Side-chain swaps in a minibinder against BetI

The starting design is a 70-residue minibinder that lays two helices against BetI, an HTH-type transcriptional regulator from Mycobacteriales. All structures and binding effects described here are computed, and none is measured.

Target sequence: MSLSPHGADETSEAAGSGRSGRRPGQSGTREAILDAARARFAEVGFDKASIRSIASTAGVDPALVHHYFGTKQELLTAVVDLPVDTDLIRAHIAAAPVDQLGETIVRTVVGVWDSPVGASAIAAFRAILGGGDAGLVRSFVLEVILKDVRHRVDSPPGAGGTRVALAVAQMGGVLMARKIIGIEPIVSMSAEELGRLVGPSLQRYLTGDLDLPPS

Starting design: SDEELKELIEAVEKQFAKHEKEYLKQLKEVDEAGGEGAKSKRMFILIKLFLHFLTLPVAAVMSIMDNNSN

Here is the predicted structure of the unmutated complex.
């Protein structure tokens, strides 16, 4: 791929007339790649979106995508561009013992769902479900957000993916019942009570003995 | 305890509130501007808001596991 008329001063052909007065800069090219990646991840998901297909959509060489962003996973992270600052959360939760991880997570997550900031996030989730555009959400959750948890609970080796999937299914079910569908016993229970009742199951999924088939 | 949970929720709100305000501002601007692609832009901002929110409980899990690692 050659940007020779624009990027190589040794060529005389691209100089001069016919200029629109504007050319894409580095920020313009970078943004074009991000827009293309967002669309591809949303359309076909992380696994099926290739760097080559993203580059084609952006009108650039695949080498340029690798140059700006590195791996496909790093590109996905850049597309969403979330600032992650967890210092206050770490300070408040650091003393919790790991044998209470399940109960602690359920209490905390349900408590946050019930808060004003949770209401905004749940409204966003409803809109995402209604819009049918869940591919980018699933890709980012699986490949970025849950990656480190999957690795940390990968005991025995190979179990981490299943452990995380079960935990997500459990918490997703509670979210749907409590905040989306409105199943009355689940709606009315306190975060503390849900922690005691659901927490042991989540604990088993994340750290307990699972009778998993050999991989 | 109830006190520990309340403090954690307040911390989550502090860390998230600035970003939530910015997302809501962006949504309002997209809605007011309208035009081609407004629906897609709106959806992307909602996706960012939701995903950002999901990073908070994951940080809690990782913090607990890091402090209890052997």
């Amino acid at each position: 791929m050659s940007l020779s008329p624009h990027g190589a001063d040794e060529t005389s052909e691209a100089a001069g007339s016919g200029r629109s007065g504007r050319r894409p800069g580095q920020s313009g090219t970078r943004e074009a790649i991000l827009d293309a990646a967002r669309a591809r991840f949303a359309e076909v998901g992380f696994d099926k979106a290739s760097i080559r297909s993203i580059a084609s959509t952006a009108g650039v060489d695949p080498a340029l995508v690798h140059h700006y962003f590195g791996t496909k996973q790093e590109l996905l992270t850049a597309v969403v561009d979330l600032p992650v600052d967890t210092d206050l959360i770490r300070a408040h939760i650091a003393a919790a013992p790991v044998d209470q991880l399940g109960e602690t997570i359920v209490r905390t997550v349900v408590g946050v769902w019930d808060s004003p900031v949770g209401a905004s996030a749940i409204a966003a989730f409803r809109a995402i479900l209604g819009g049918g555009d869940a591919g980018l959400v699933r890709s980012f959750v699986l490949e970025v957000i849950l990656k480190d948890v999957r690795h940390r609970v990968d005991s025995p080796p190979g179990a981490g993916g299943t452990r995380v999937a079960l935990a997500v299914a459990q918490m997703g079910g509670v979210l749907m019942a409590r905040k989306i569908i409105g199943i009355e016993p689940i709606v009315s229970m306190s975060a503390e009570e849900l922690g005691r009742l659901v927490g042991p199951s989540l604990q088993r999924y994340l750290t307990g003995d699972l009778d998993l088939p050999p991989s | 305890s109830d006190e520990e949970l309340k403090e954690l929720i307040e911390a989550v709100e502090k860390q998230f509130a600035k970003h939530e305000k910015e997302y809501l501002k962006q949504l309002k601007e997209v809605d007011e501007a309208g035009g081609e692609g407004a629906k897609s832009k709106r959806m992307f901002i909602l996706i960012k808001l939701f995903l950002h929110f999901l990073t908070l409980p994951v940080a809690a899990v990782m913090s607990i596991m890091d402090n209890n690692s052997n």

The binder's first helix runs past target R107, V112 and V117. Its second crosses a largely hydrophobic surface, from target I128 and V137 toward L101, and ends in a short tail. Each trial alters the working design, the best so far, and its swaps carry forward only if they improve on it. Swaps always name binder residues.

In trial 1, introducing Q15H+L51N is predicted to lower binding sharply. Binder Q15, in the first helix, hydrogen-bonds to target D85, while L51, in the second, sits among target V80, V137, F140 and I145. The variant cannot be placed reliably. Burying a polar amide in that greasy pocket is a plausible cause, though either swap could contribute.

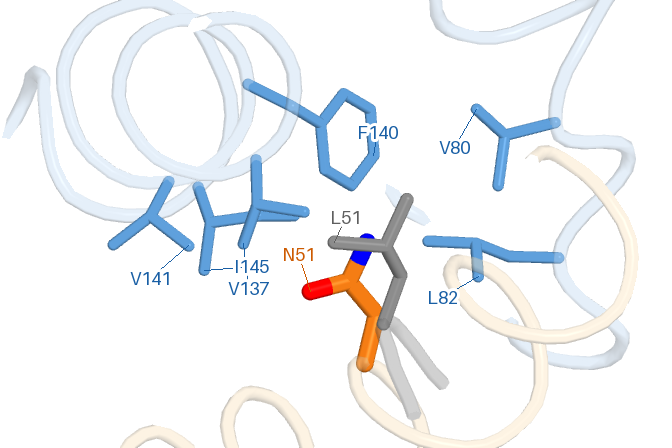
L51N, with the old side chain gray, the new one orange, and target residues including V80, V137, F140 and I145 blue. Here and below, any dashes link polar atoms that lie close in one sampled model; some don't hold up in repeat predictions, and the text doesn't count them.

Under E20T+D66W, in trial 2, the modelled interface becomes much weaker, with no dependable pose. Binder E20 hydrogen-bonds to target S120, and binder D66 forms salt bridges with target R90 and R152. Threonine may fall short of the serine, and bulky, neutral tryptophan cannot balance the arginines' charge.

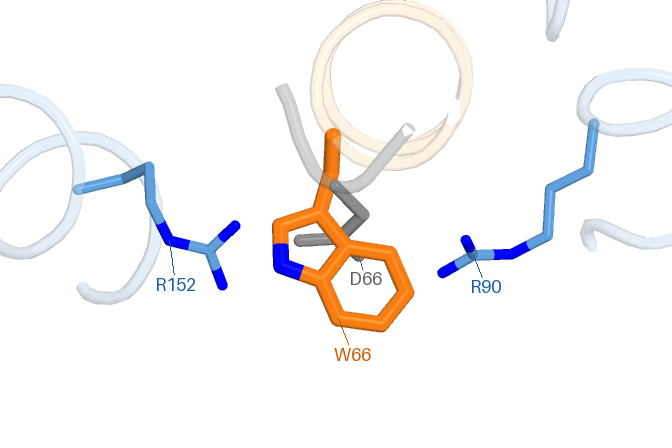
D66W beside target R90 and R152, with the variant laid onto the earlier design's pose.

Carrying F50Y+N67T in trial 3, the binder is expected to bind more weakly than the working design. Tyrosine keeps the ring's contacts with target F125, I128 and V137, but brings a hydroxyl that may suit them poorly. At the second helix's end, threonine loses asparagine's hydrogen bond to the backbone of target A94.

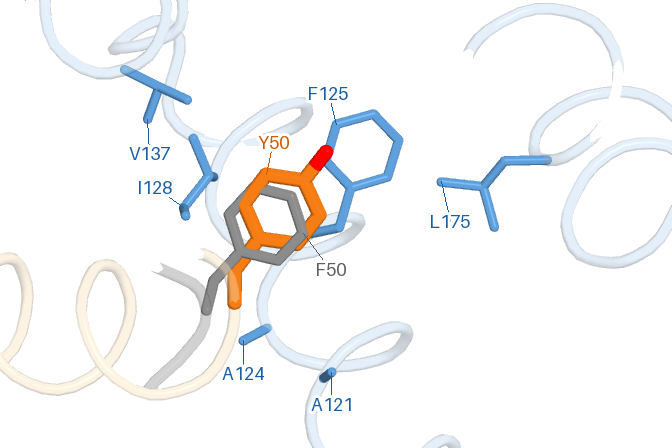
F50Y among target F125, I128 and V137.

Trial 4 introduces M43S+N68A, which lowers predicted binding. Serine trades methionine's packing against target I128 and D133 for a hydrogen bond to D133. In the tail, alanine still touches target V98 but loses P97 and a hydrogen bond to the A96 backbone. The cost cannot be assigned to either swap alone.

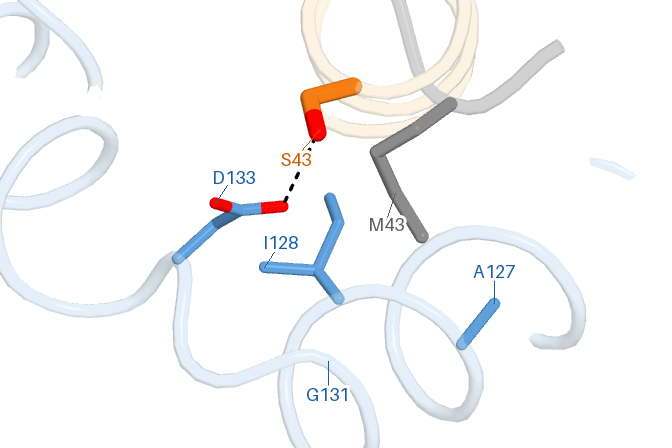
M43S near target I128 and D133.

Under H52V+N67Y, in trial 5, the computed interface becomes weaker. Binder H52 rests against target loop residues L82 and P83 and hydrogen-bonds to the P83 backbone, whereas valine only grazes that loop. Tyrosine lies against target A95 without asparagine's bond to A94. Losing these backbone bonds may explain the decline.

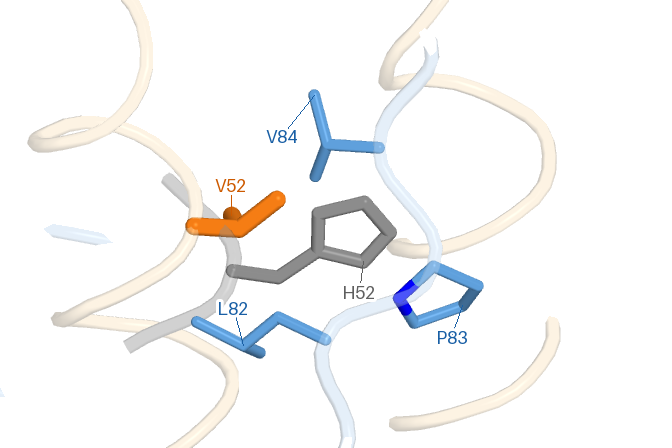
H52V beside target L82, P83 and V84.

Carrying D2N+L5I in trial 6, the binder forms a stronger predicted interaction, and both swaps enter the working design. Early in the first helix, binder D2 sits close to the similarly negative target E192. Asparagine removes that charge and hydrogen-bonds to target R107, which isoleucine touches just as leucine does. Relief of repulsion is a reasonable explanation, though contacts also shift elsewhere.

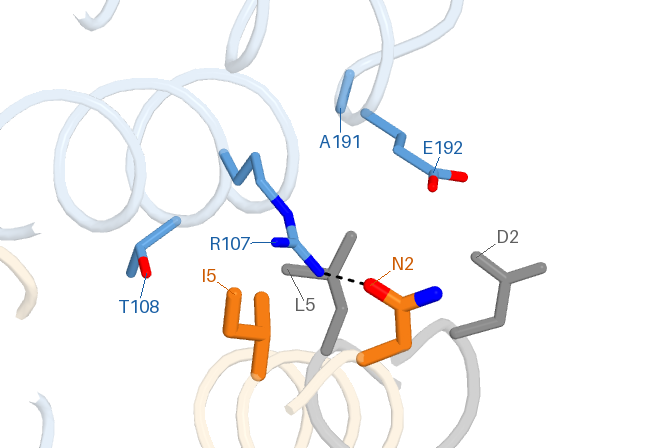
D2N+L5I near target R107, T108 and E192.

In trial 7, introducing E13A+N68A is predicted to raise binding, so both swaps are kept. Binder A13 gives up glutamate's hydrogen bond to target S115 but still touches V117. Binder A68 trades hydrogen bonds to the target backbone for a nonpolar seat against target V98 and L101. N68A also appears in the weaker variant of trial 4, so its companion swap or the surrounding design evidently matters.

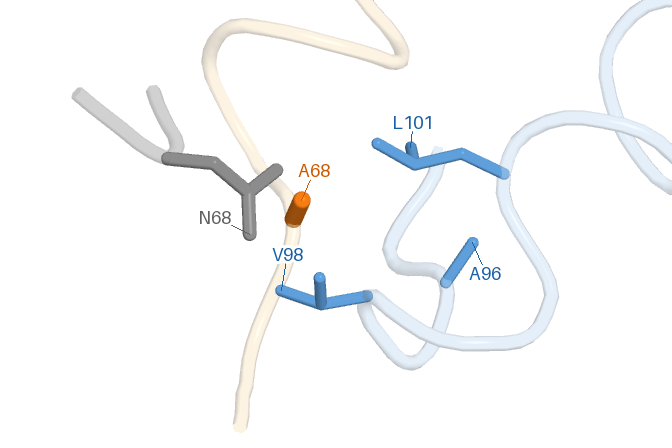
N68A near target A96, V98 and L101, with the old binder laid onto the new pose.

Under F16L+S63D, in trial 8, the modelled interface becomes far weaker. Leucine retains phenylalanine's contact with target V117. Aspartate loses serine's bond to the target H92 backbone but gains a salt bridge and a backbone hydrogen bond with target R90. These apparently favorable contacts do not explain so large a drop.

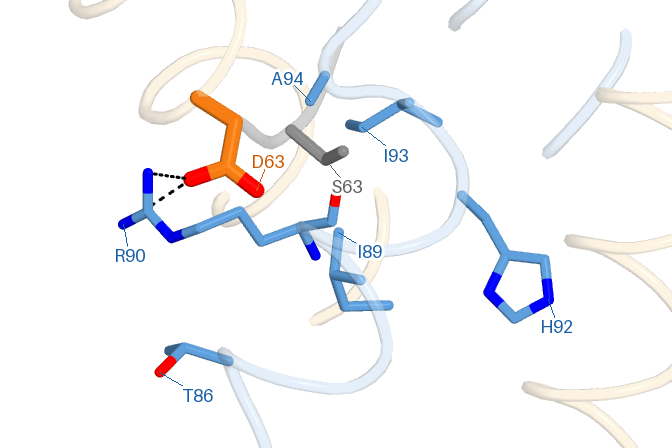
S63D beside target R90, H92 and I93.

Carrying L49M+S63A in trial 9, the binder roughly matches the working design in predicted binding, and neither swap is kept. Methionine touches target S120 as leucine does. Alanine stays against target R90 but cannot bond to the H92 backbone. Binder N67 picks up that role, perhaps compensating.

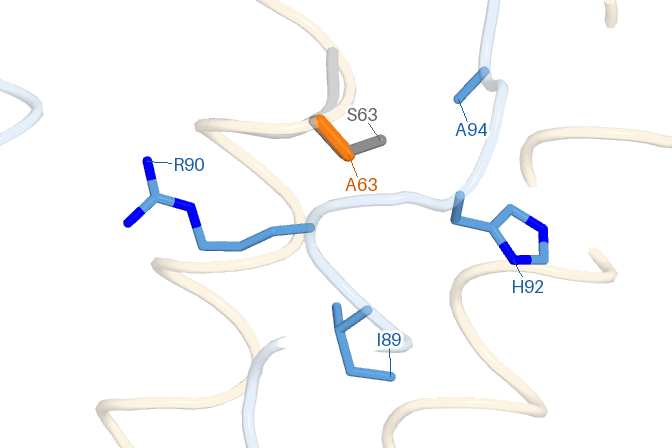
S63A beside target R90 and H92.

Trial 10 introduces K48L+S69I, which is expected to lower binding greatly. Binder K48 lies against target V80 and L82, while binder S69 pairs its backbone with those of target A96 and V98. Branched isoleucine might disturb that pairing, but the variant's placement is too uncertain to tell.

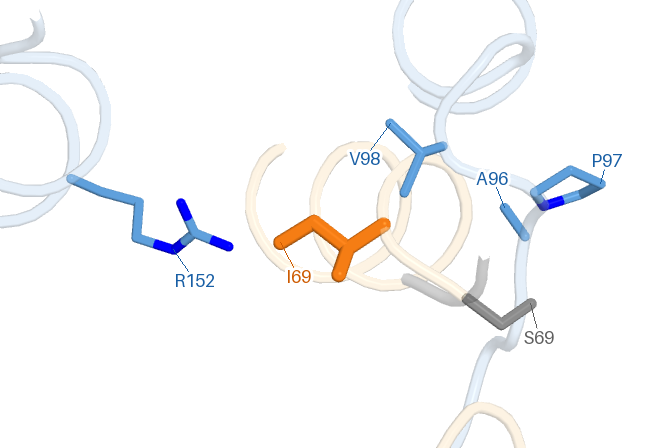
S69I near target A96, P97 and V98, with the variant laid onto the earlier design's pose.

Under S1F, in trial 11, the computed interface becomes much weaker. The binder's first residue loses its backbone hydrogen bond with target A95, and the new ring merely brushes target Q100 and R107. Binder E4 loses its own bond to that alanine, suggesting that the bulky ring unseats the start of the helix.

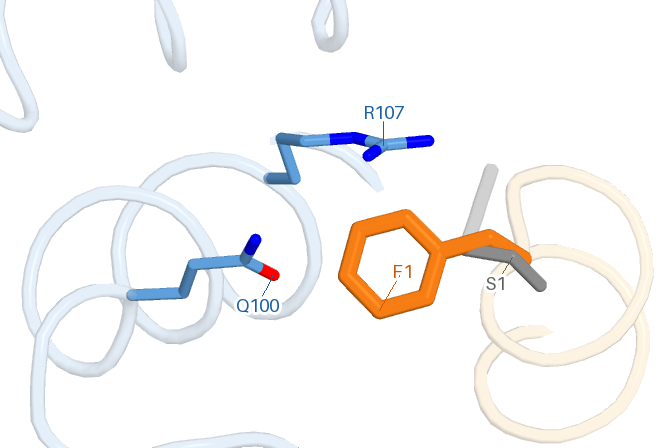
S1F near target Q100 and R107.

Carrying F44R in trial 12, the binder is predicted to bind about as well as the working design, which stays unchanged. Arginine keeps contact with target R38, despite their like charges, and loses target L136. A new hydrogen bond from binder K48 to the target D81 backbone may offset the cost.

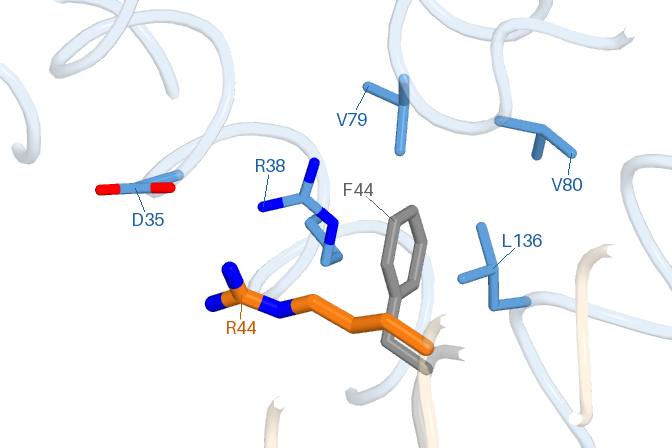
F44R beside target R38 and L136.

In trial 13, introducing A13E+F50W lowers predicted binding steeply. Glutamate regains its hydrogen bond to target S115. Tryptophan stays among target A121, F125, I128 and V137 but loses phenylalanine's contact with W113. The larger ring may fit poorly, although its effect cannot be separated from the return of glutamate.

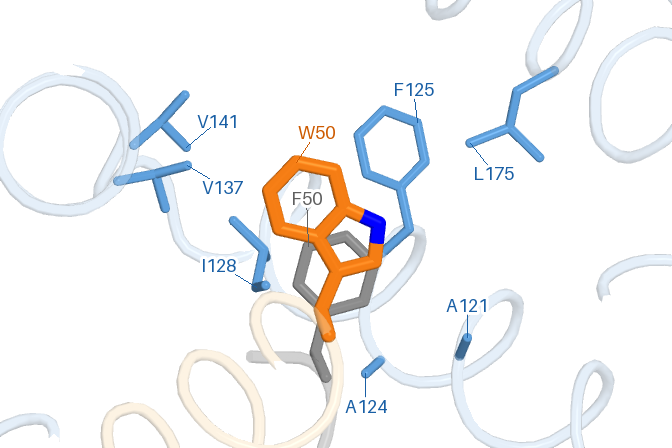
F50W among target A121, F125, I128 and V137.

Under A11V+A68S, in trial 14, the modelled interface becomes weaker. In the first helix, valine keeps contact with target H92 and adds L88. Serine hydrogen-bonds to the target A96 backbone but gives up alanine's contacts with V98 and L101. The polar bond may be poor compensation for that packing.

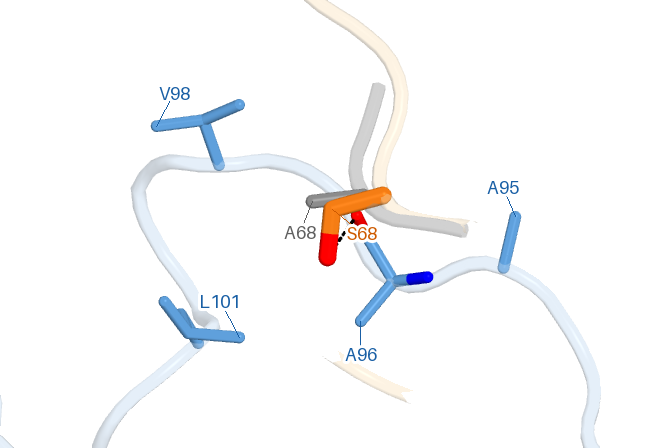
A68S near target A96, V98 and L101.

Carrying P57Q in trial 15, the binder forms a stronger predicted interaction, and the swap joins the working design. Proline touches target V112, whereas glutamine lies against target V109 and hydrogen-bonds to W113. Proline also lacks the backbone NH that a helix uses for hydrogen bonding, so replacing it midway along the second helix probably helps the fold as well as the fit.

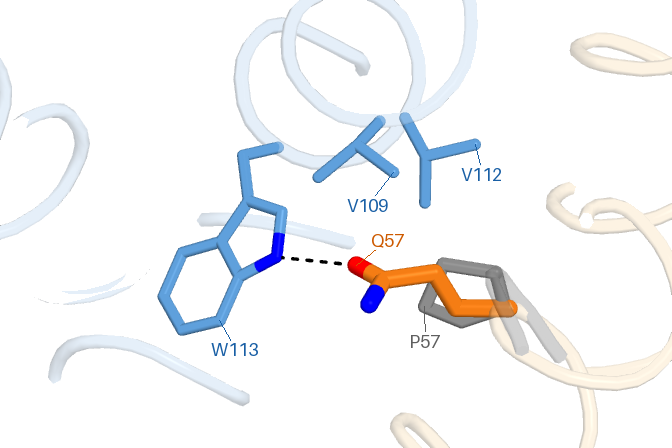
P57Q beside target V109, V112 and W113.

Trial 16 introduces Q15D+H52W, which is expected to lower binding. Binder Q15 now rests against target L88 and I89, and the shorter aspartate scarcely reaches I89. Tryptophan meets target L82 and P83, where histidine meets P83 and V84. Lost reach in the first helix and added bulk against the loop could both contribute.

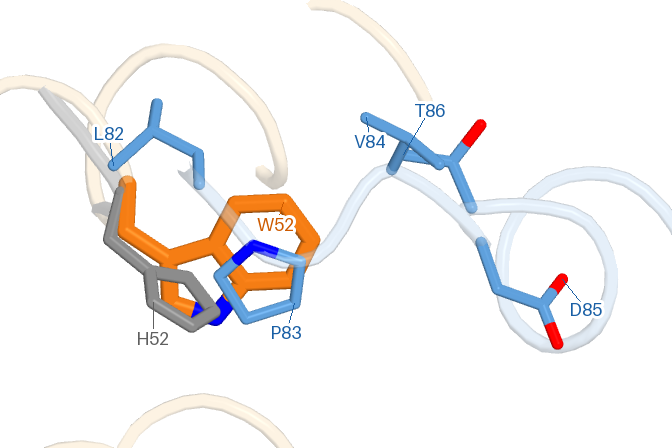
H52W beside target L82, P83 and V84.

Under T55L, in trial 17, the computed interface becomes neither clearly stronger nor weaker, and threonine stays. Leucine exchanges contact with target V84 for L82, T86 and I145, while binder H52 also loses its contact with target V84. Touching more of the target does not by itself improve a prediction.

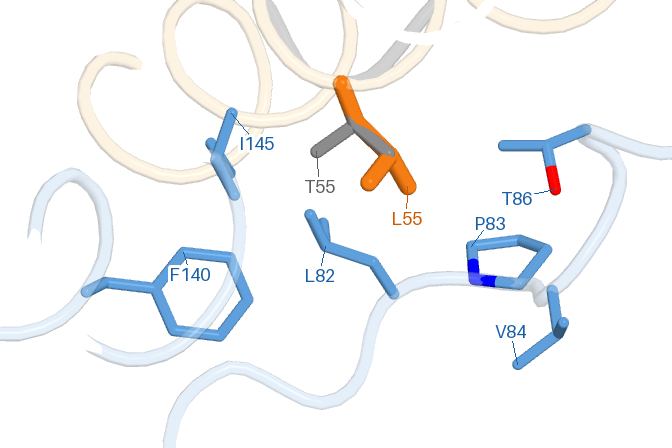
T55L among target L82, V84, T86 and I145.

The best design overall comes from trial 15 and carries D2N+L5I+E13A+P57Q+N68A. It is predicted to bind far better than the start, and its modelled interface is a confident one.

Final design: SNEEIKELIEAVAKQFAKHEKEYLKQLKEVDEAGGEGAKSKRMFILIKLFLHFLTLQVAAVMSIMDNASN

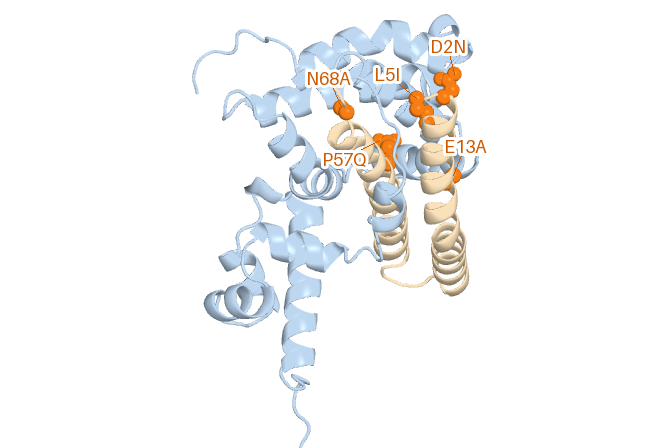
The final complex, with the target pale blue, the binder pale orange and side chains that differ from the start as orange spheres.

The predictions favor a hydrophobic core on the binder's second helix, where I47, F50, L51 and F53 cover the surface around target W113, F125, V137 and F140. Polar groups belong where they have partners: binder Q57 with target W113, binder E20 with target S120, and binder D66 with target R90 and R152. The preference for glutamine over proline at 57 is the only gain isolated by a single swap. Paired swaps point, less firmly, to a neutral residue at binder position 2, near target E192, and to alanine at binder positions 13 and 68.

The predictions disfavor a bulky ring at binder position 1. With the same caution about pairs, they argue against polarity at 51, rings larger than phenylalanine at 50, and replacing binder Q15, H52, D66 or N67. Binder positions 44, 49 and 55 tolerate the alternatives tried, and 63 accepts alanine, though the variant with aspartate there fares badly. Above all, the modelled target favors a well-fitted nonpolar core, with both ends of the binder able to hydrogen-bond to the backbone of its A95 to V98 loop.